Shaping a minibinder for dephospho-CoA kinase

The target is dephospho-CoA kinase from Dialister, the enzyme that completes the synthesis of coenzyme A. The site is formed mostly by helices and loops, with hydrophobic patches set among acidic and basic side chains.

The target sequence is: MFIIGLTGGIGTGKSIVSNYMQTLQIPVIDADKITREIQEQDRSLLCQLSQIFGKCILNEKGTLNRAILSEIVFSDENKLAQLNRVMHPAIWRQIEKLLKKYMEQEVPLVVLDIPLLIEVGWHHYVDSVWVVSIPLQLQIARVVERDRIDKEQALLRIKQQMSTREKQLYADVVIDNSQTMEKTQQQVDEELEKIPGFTWGK

The starting design, an 82-residue helical minibinder, is: RRRRRLRRRLLRRLRRRNGNDDISEEFVERMFRRPERLMEEYKNAKDNPPVREEVRPKIYQLRFAFFIFYGEDALEYLPFPD

In silico complex, binder last:
């Protein structure tokens, strides 16, 4: 099974790429969704968190009080580190469970949609790193339009991420989303054709 | 002033996204104080690579926790310097 790690900066349109791949019936593992789901559903994780941070982080129904937990960890650097040491393996274990399921189903290709793929070092676990990119001026314009903010604010948000240039240093594939959706999709198609044993339209 | 307006917009987006969190404006302001302090340390250490390498993991830890609680969209509001 071939594993693509998909990432991209603010305003690059990464969702256009992931949505297109879904229309090709390629499984997309959404790390944002997994992270939310395990906080709601993983009883072992919740038990572990309550042992570290106190029972106050659990509601009467035994669900996570995210407001209380977030206030604790953002107020204390050491508790923030403890949270991450628990959460990183928990999220990755759920990703691995889904990957194992797709391998058993003989799925030829899976996409990991992970916003912090490179920053957390998980790019080492994928077969190909794909970065969605656009020119800086276009990225600024898209953030201005999307968020209804001025150019200075848009540039500040863009600069608050790992730079597109820095992310591209880790990329095996760069998808240019500066032109039409059809040209972006064509690049995806061309790169998918290079993957051994992958056939499409099935 | 402009930062406060931006943080208020973030607060409204985070509340809508999570649907069940009562996130205070004061809490959002505290959330940005530590990242802003770390960003300043990182910028001020531009000519001091050992200090930069010490601070960088702390910024990554903040960003990952921000992602855990508020999702991918919230990462747009957490500073990460060049």
């Amino acid at each position: 099974m071939f594993i693509i790690g998909l990432t991209g900066g603010i305003g690059t349109g990464k969702s256009i790429v992931s949505n297109y791949m879904q229309t090709l019936q390629i499984p997309v593992i959404d790390a944002d969704k997994i992270t939310r789901e395990i906080q709601e559903q993983d009883r072992s994780l919740l038990c572990q968190l309550s042992q570290i941070f106190g029972k106050c982080i659990l509601n009467e129904k035994g669900t996570l009080n995210r407001a209380i937990l977030s206030e604790i960890v953002f107020s204390d650097e050491n508790k923030l580190a403890q949270l991450n040491r628990v959460m990183h393996p928990a999220i990755w274990r759920q990703i691995e469970k889904l990957l194992k399921k797709y391998m058993e189903q003989e799925v030829p290709l899976v996409v990991l949609d992970i916003p912090l793929l490179i920053e957390v070092g998980w790019h080492h676990y994928v077969d190909s790193v794909w970065v969605v990119s656009i020119p800086l001026q276009l990225q600024i314009a898209r953030v201005v339009e999307r968020d209804r903010i001025d150019k200075e604010q848009a540039l500040l948000r863009i600069k608050q991420q790992m730079s597109t240039r820095e992310k591209q240093l880790y990329a095996d594939v760069v998808i240019d989303n500066s032109q039409t959706m059809e040209k972006t999709q064509q690049q995806v198609d061309e790169e998918l054709e290079k993957i051994p044993g992958f056939t499409w339209g099935k | 002033r402009r930062r406060r307006r931006l943080r208020r917009r973030l607060l409204r987006r985070l509340r809508r996204r999570n649907g069940n969190d009562d996130i205070s404006e004061e809490f959002v302001e505290r959330m940005f104080r530590r990242p802003e302090r770390l960003m300043e340390e990182y910028k001020n250490a531009k000519d001091n690579p050992p200090v930069r390498e010490e601070v960088r993991p702390k910024i990554y830890q903040l960003r990952f926790a921000f992602f855990i609680f508020y999702g991918e969209d919230a990462l747009e509001y957490l500073p990460f310097p060049d």

All structures and binding effects here come from computation, and none is measured. Each step tries several replacements on the working design, the best version so far.

Step 1 makes Arg9→Met/Phe69→Leu, which is expected to help. In the binder's first helix, Arg9 has a hydrogen bond to the backbone of target Asp147 but sits near the like-charged target Arg157. Methionine instead rests against that arginine and target Ile149, plausibly easing repulsion. In the third helix, binder Leu69 keeps most of phenylalanine's contacts, losing target Val73. Either change could be responsible, and both carry forward.

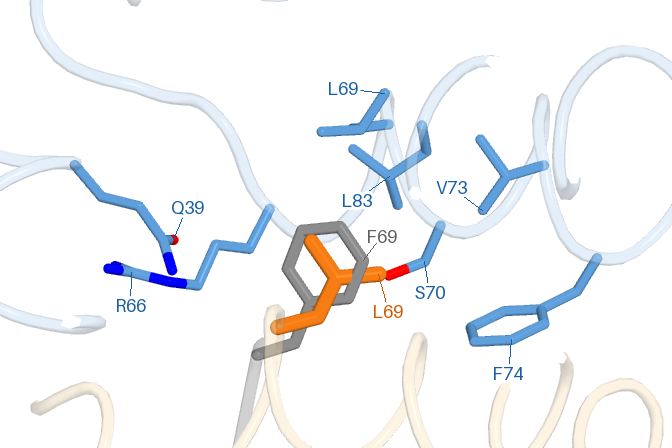
Phe69→Leu, with the old side chain gray, the new one orange, and target residues, including Ser70, Phe74 and Leu83, blue. The close-ups each come from a single predicted structure, whose polar contacts are dashed; a bond that most other predictions lack is treated as absent in the text.

Step 2, Lys58→Tyr/Tyr77→Thr, is predicted to be harmful. The third helix loses its salt bridge to target Glu77, and the incoming tyrosine finds no lasting partner. In the fourth helix, small threonine only grazes target Arg157, where the old ring both packs and forms a hydrogen bond. Both losses may matter, and the pair is dropped.

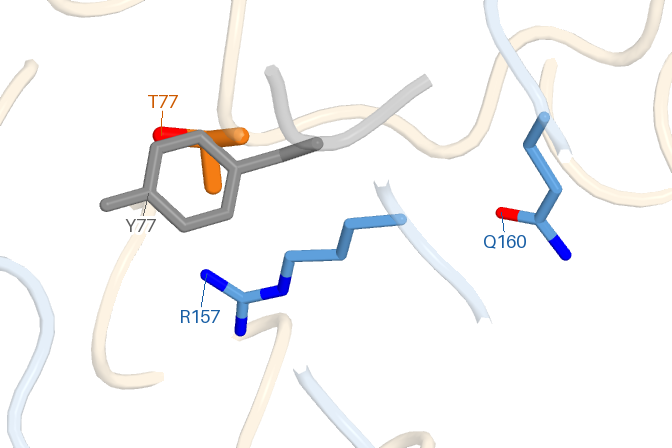
Tyr77→Thr beside target Arg157 and Gln160.

In step 3, Arg34→Thr/Tyr70→Asn/Phe80→Tyr is predicted to be harmless, with no real gain. Binder position 34, in the second helix, trades a salt bridge to target Glu77 for a hydrogen bond to the backbone of target Phe74. Asparagine loses tyrosine's hold on target Ser70, while the binder's tail residue 80 keeps the same neighbours. The working design stays as it is.

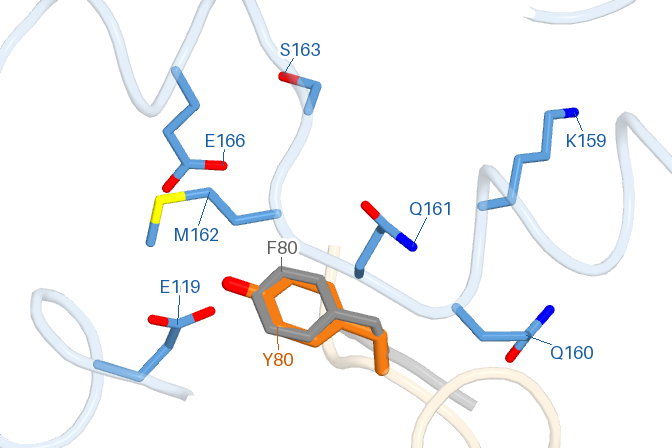
Phe80→Tyr near target Gln160, Gln161 and Met162.

Step 4 brings Phe67→Trp/Ile68→Val/Tyr77→Phe, a set predicted to be helpful. In the third helix, tryptophan keeps phenylalanine's contacts with target Asp32 and Pro115 and extends to target Ala31, Ile91, Leu116 and Trp122. Its ring NH also allows a hydrogen bond to Asp32. Next door, valine stays against target Met87 and takes over the contact with target Thr35. Binder Phe77 still lies against target Arg157 without the hydrogen bond. The larger ring at 67 is a likely contributor, though it is not tested alone. All three are kept.

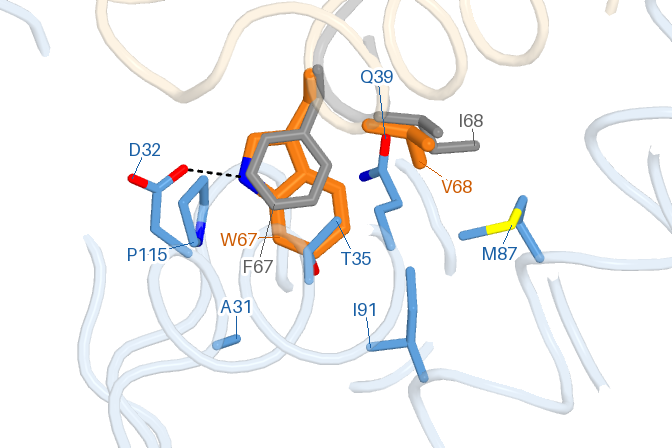
Phe67→Trp/Ile68→Val among target Asp32, Thr35, Met87, Ile91 and Pro115.

Leu78→Phe/Phe80→Tyr, step 5, is expected to help. Both sit in the binder's tail. Where leucine only brushes target Gln160, Phe78 reaches target Phe74. Tyr80 broadens a contact with target Gln160 to include Glu119, Gln161 and Met162, and forms a hydrogen bond to target Glu166. That bond is absent with the same tyrosine in step 3, so the gain may reflect its new setting, Phe78, or both. The pair joins the working design.

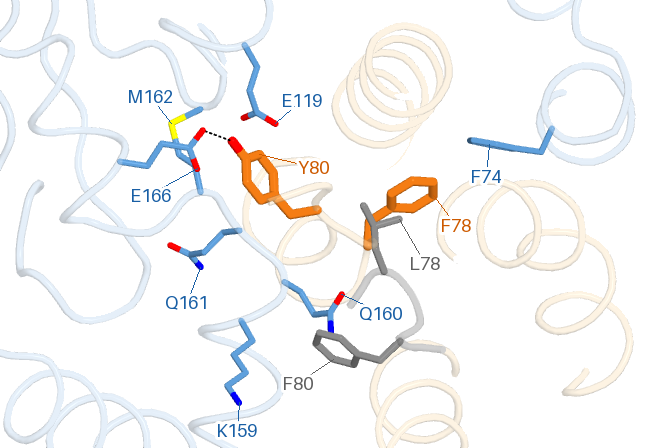
Leu78→Phe/Phe80→Tyr with target Phe74, Gln160 and Glu166, the old binder overlaid on the new pose.

Step 6 tries Tyr60→Met/Phe64→Pro and is expected to hurt. Methionine gives up the contact with target Glu119. Proline still touches target His88 and Val120 and picks up Leu116, but loses target Asn84, Met87 and Ile91. Lacking a backbone NH, it may also strain the binder's third helix. Neither replacement stays.

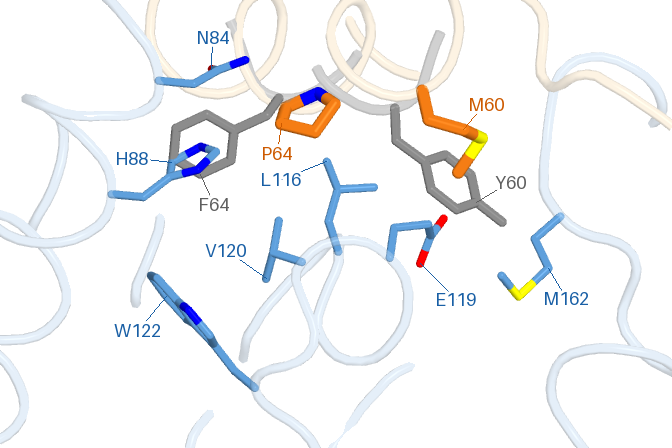
Tyr60→Met/Phe64→Pro facing target His88, Leu116, Glu119 and Val120.

For step 7, Arg17→Trp/Tyr70→Gln, the prediction is little change. Tryptophan removes a first-helix positive charge from beside target Arg66 and leans on target Arg36 instead. Glutamine preserves tyrosine's hydrogen bonds to target Ser70 and the Arg66 backbone, but not its packing. These trades may cancel, and they are not adopted.

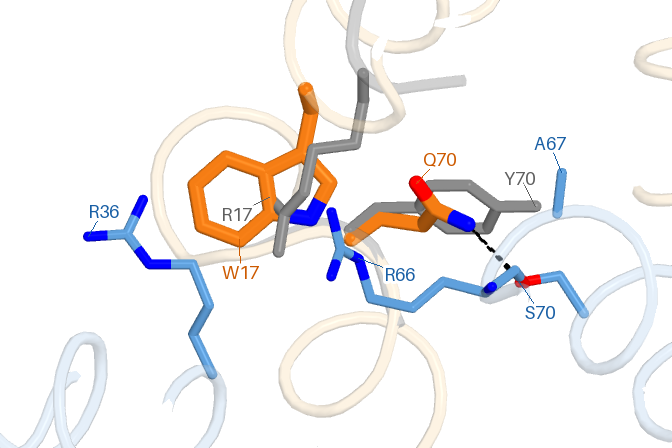
Arg17→Trp/Tyr70→Gln around target Arg36, Arg66 and Ser70.

Step 8, Arg5→Val/Tyr60→Trp, is predicted to be neutral. Valine turns a glancing first-helix contact with target Gln153 into packing. Tryptophan rests on target Glu119 just as tyrosine does, so its extra bulk finds no new partner. The working design is unchanged.

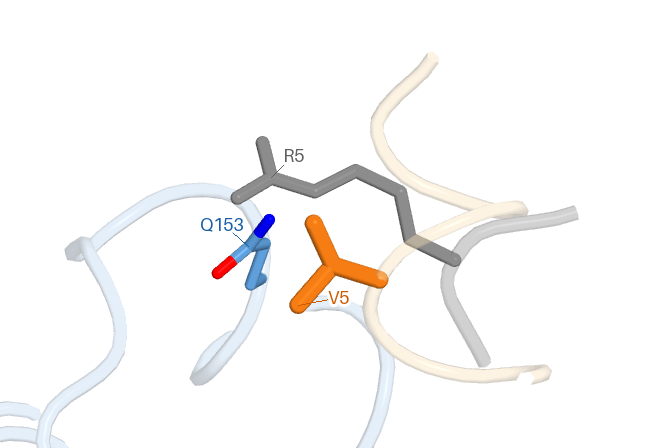
Arg5→Val next to target Gln153, the old binder overlaid on the new pose.

In step 9, Leu62→Met/Ala65→Ile is expected neither to help nor to hurt. On the third helix, methionine matches leucine's contacts with target Phe74 and Leu80. Isoleucine adds target Leu80, Leu83, Asn84 and Met87 to alanine's contact with Phe74. Losses elsewhere, including the salt bridge from binder Arg56 to target Glu166, may offset the extra packing. The pair is set aside.

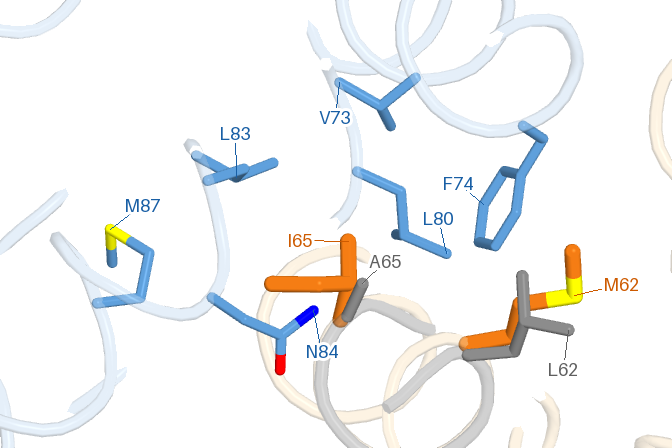
Leu62→Met/Ala65→Ile against target Phe74, Leu80, Leu83 and Met87.

Step 10 introduces Phe27→Thr/Arg34→Met, predicted to be harmless but no better. In the second helix, a ring spanning target Ala67, Ser70 and Glu71 gives way to threonine, which touches only Glu71 and hydrogen-bonds to it. Methionine lies against target Phe74 and Glu77, while binder Arg37 takes over the salt bridge to Glu77, perhaps cushioning the change. Neither is carried forward.

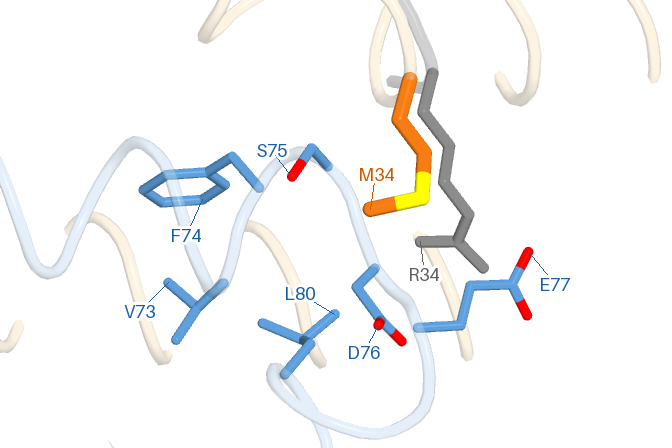
Arg34→Met near target Phe74, Glu77 and Leu80.

Arg63→Thr/Phe66→Asn/Glu76→Asp, step 11, is expected to hurt badly. Threonine touches target Leu116 but forfeits arginine's links to target Glu119 and the Gln160 backbone. Polar asparagine hardly reaches target Phe74, which loses the rings of both binder Phe66 and Phe78. In the fourth helix, the shorter aspartate keeps a salt bridge to target Arg146 but not to Arg157. Uncovering Phe74 is a plausible cost, although the effects cannot be separated. The set is discarded.

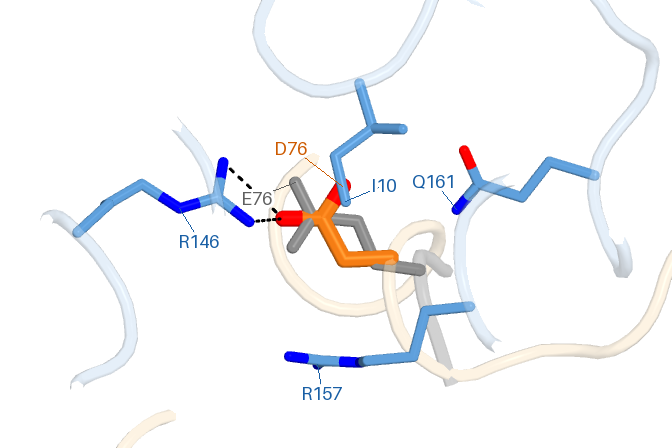
Glu76→Asp with target Ile10, Arg146 and Arg157.

Step 12 makes Arg5→Gln/Val68→Glu/Pro79→Ile, predicted to be very harmful. Binder positions 5 and 79 make scant contact before or after, so suspicion falls on 68. Glutamate gains a hydrogen bond to target His88, but loses target Thr35 and puts a charge against hydrophobic target Met87. Stripping water from that charge may cost more than the bond repays. The working design stands.

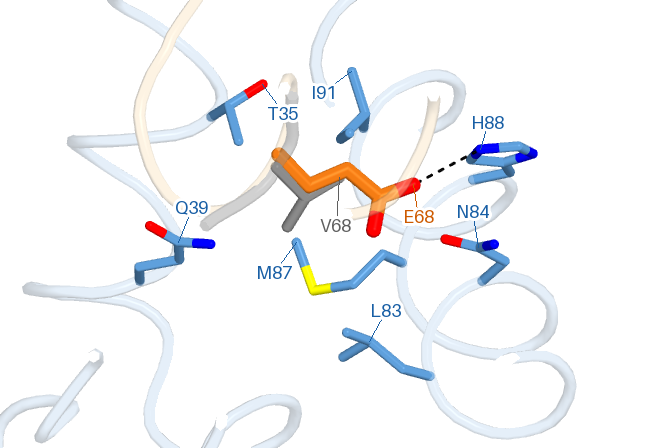
Val68→Glu among target Thr35, Met87 and His88.

In step 13, Asn18→Tyr/Glu76→Gln/Asp82→Gln is predicted to be helpful. In the loop after the first helix, tyrosine replaces faint contacts with packing against target Arg66 and a hydrogen bond to target Arg36. Binder Gln76 gives up the salt bridges to target Arg146 and Arg157, but hydrogen-bonds to the latter and removes a negative charge near target Asp147. Alongside step 11, this hints that reach matters more than charge here. At the binder's previously unengaged tip, Gln82 bonds to the backbone of target Lys159 and Gln161. All three are kept and share the credit.

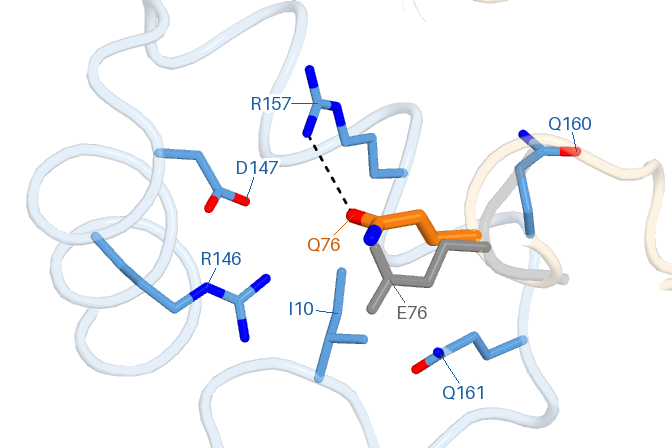
Glu76→Gln beside target Ile10, Arg146, Asp147 and Arg157.

Step 14, Leu6→Glu/Arg30→Ala/Arg33→Asp, is expected to make little difference. Glutamate in the first helix retains leucine's contact with target Leu156, adding a hydrogen bond to target Gln153 and a salt bridge to target Arg157. Alanine removes the second helix's bridge to target Glu71, and binder position 33 has no lasting contact either way. None is retained.

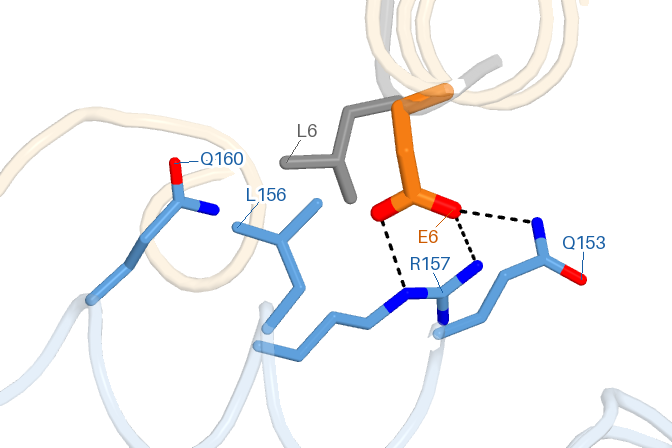
Leu6→Glu facing target Gln153, Leu156 and Arg157.

Step 15 tries Leu6→Glu/Asp22→Ser/Gln61→Gly, predicted to be harmless without improving matters. Glutamate makes the same polar contacts again. Binder loop position 22 still skims target Ala67, and glycine in the third helix keeps the backbone hydrogen bond to target Asn84. The contacts do not explain the lack of gain, and the set is left out.

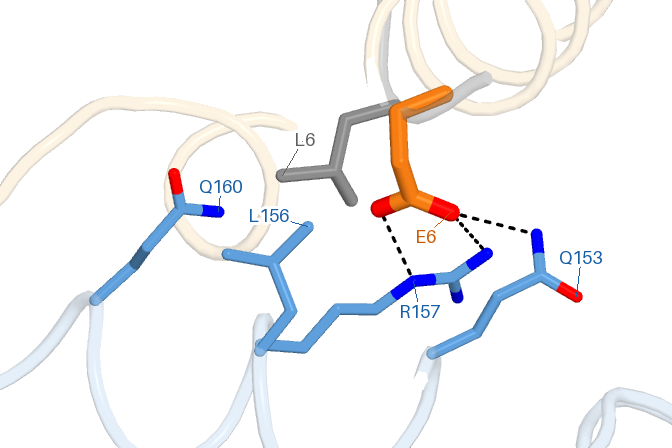
Leu6→Glu with target Gln153, Leu156, Arg157 and Gln160.

The best design overall is the one from step 13, and it is predicted to bind far better than the start. It carries Arg9→Met/Asn18→Tyr/Phe67→Trp/Ile68→Val/Phe69→Leu/Glu76→Gln/Tyr77→Phe/Leu78→Phe/Phe80→Tyr/Asp82→Gln.

Its sequence is: RRRRRLRRMLLRRLRRRYGNDDISEEFVERMFRRPERLMEEYKNAKDNPPVREEVRPKIYQLRFAFWVLYGEDALQFFPYPQ

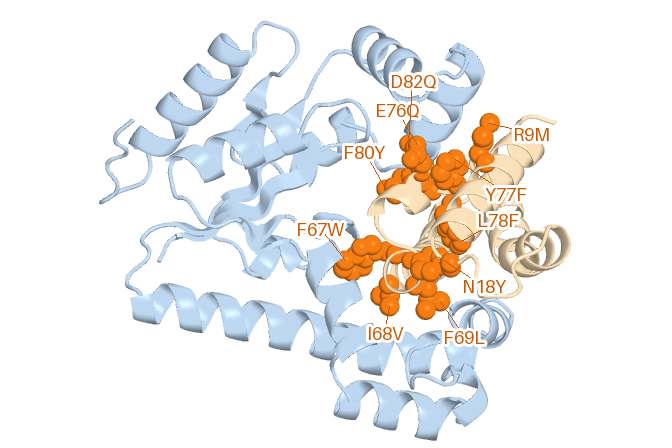
The whole final complex, with the target pale blue, the binder pale orange, and side chains that differ from the start as orange spheres.

The predictions favor an interface built on the hydrophobic face of the binder's third helix. That means an aromatic ring at 64 against target Met87, His88 and Ile91, a large ring at 67 that can also hydrogen-bond to target Asp32, a compact nonpolar residue at 68, and leucine at 69. Nonpolar side chains at binder positions 31, 62, 66 and 78 help cover target Phe74.

Around this core, they favor a ring at binder 77 and a long polar side chain at 76 to meet target Arg157, and an uncharged residue at 9. Tyrosines at binder 18 and 80 combine packing with hydrogen bonds, and glutamine at 82 reaches the target backbone. Because the replacements come in groups, each of these preferences is an inference.

The predictions argue against combinations that put a charge at binder 68 or proline at 64, shrink the rings at 66 or 77, or shorten the side chains at 63 and 76. Extra contacts alone, as at 6 and 65, are no assurance of stronger predicted binding.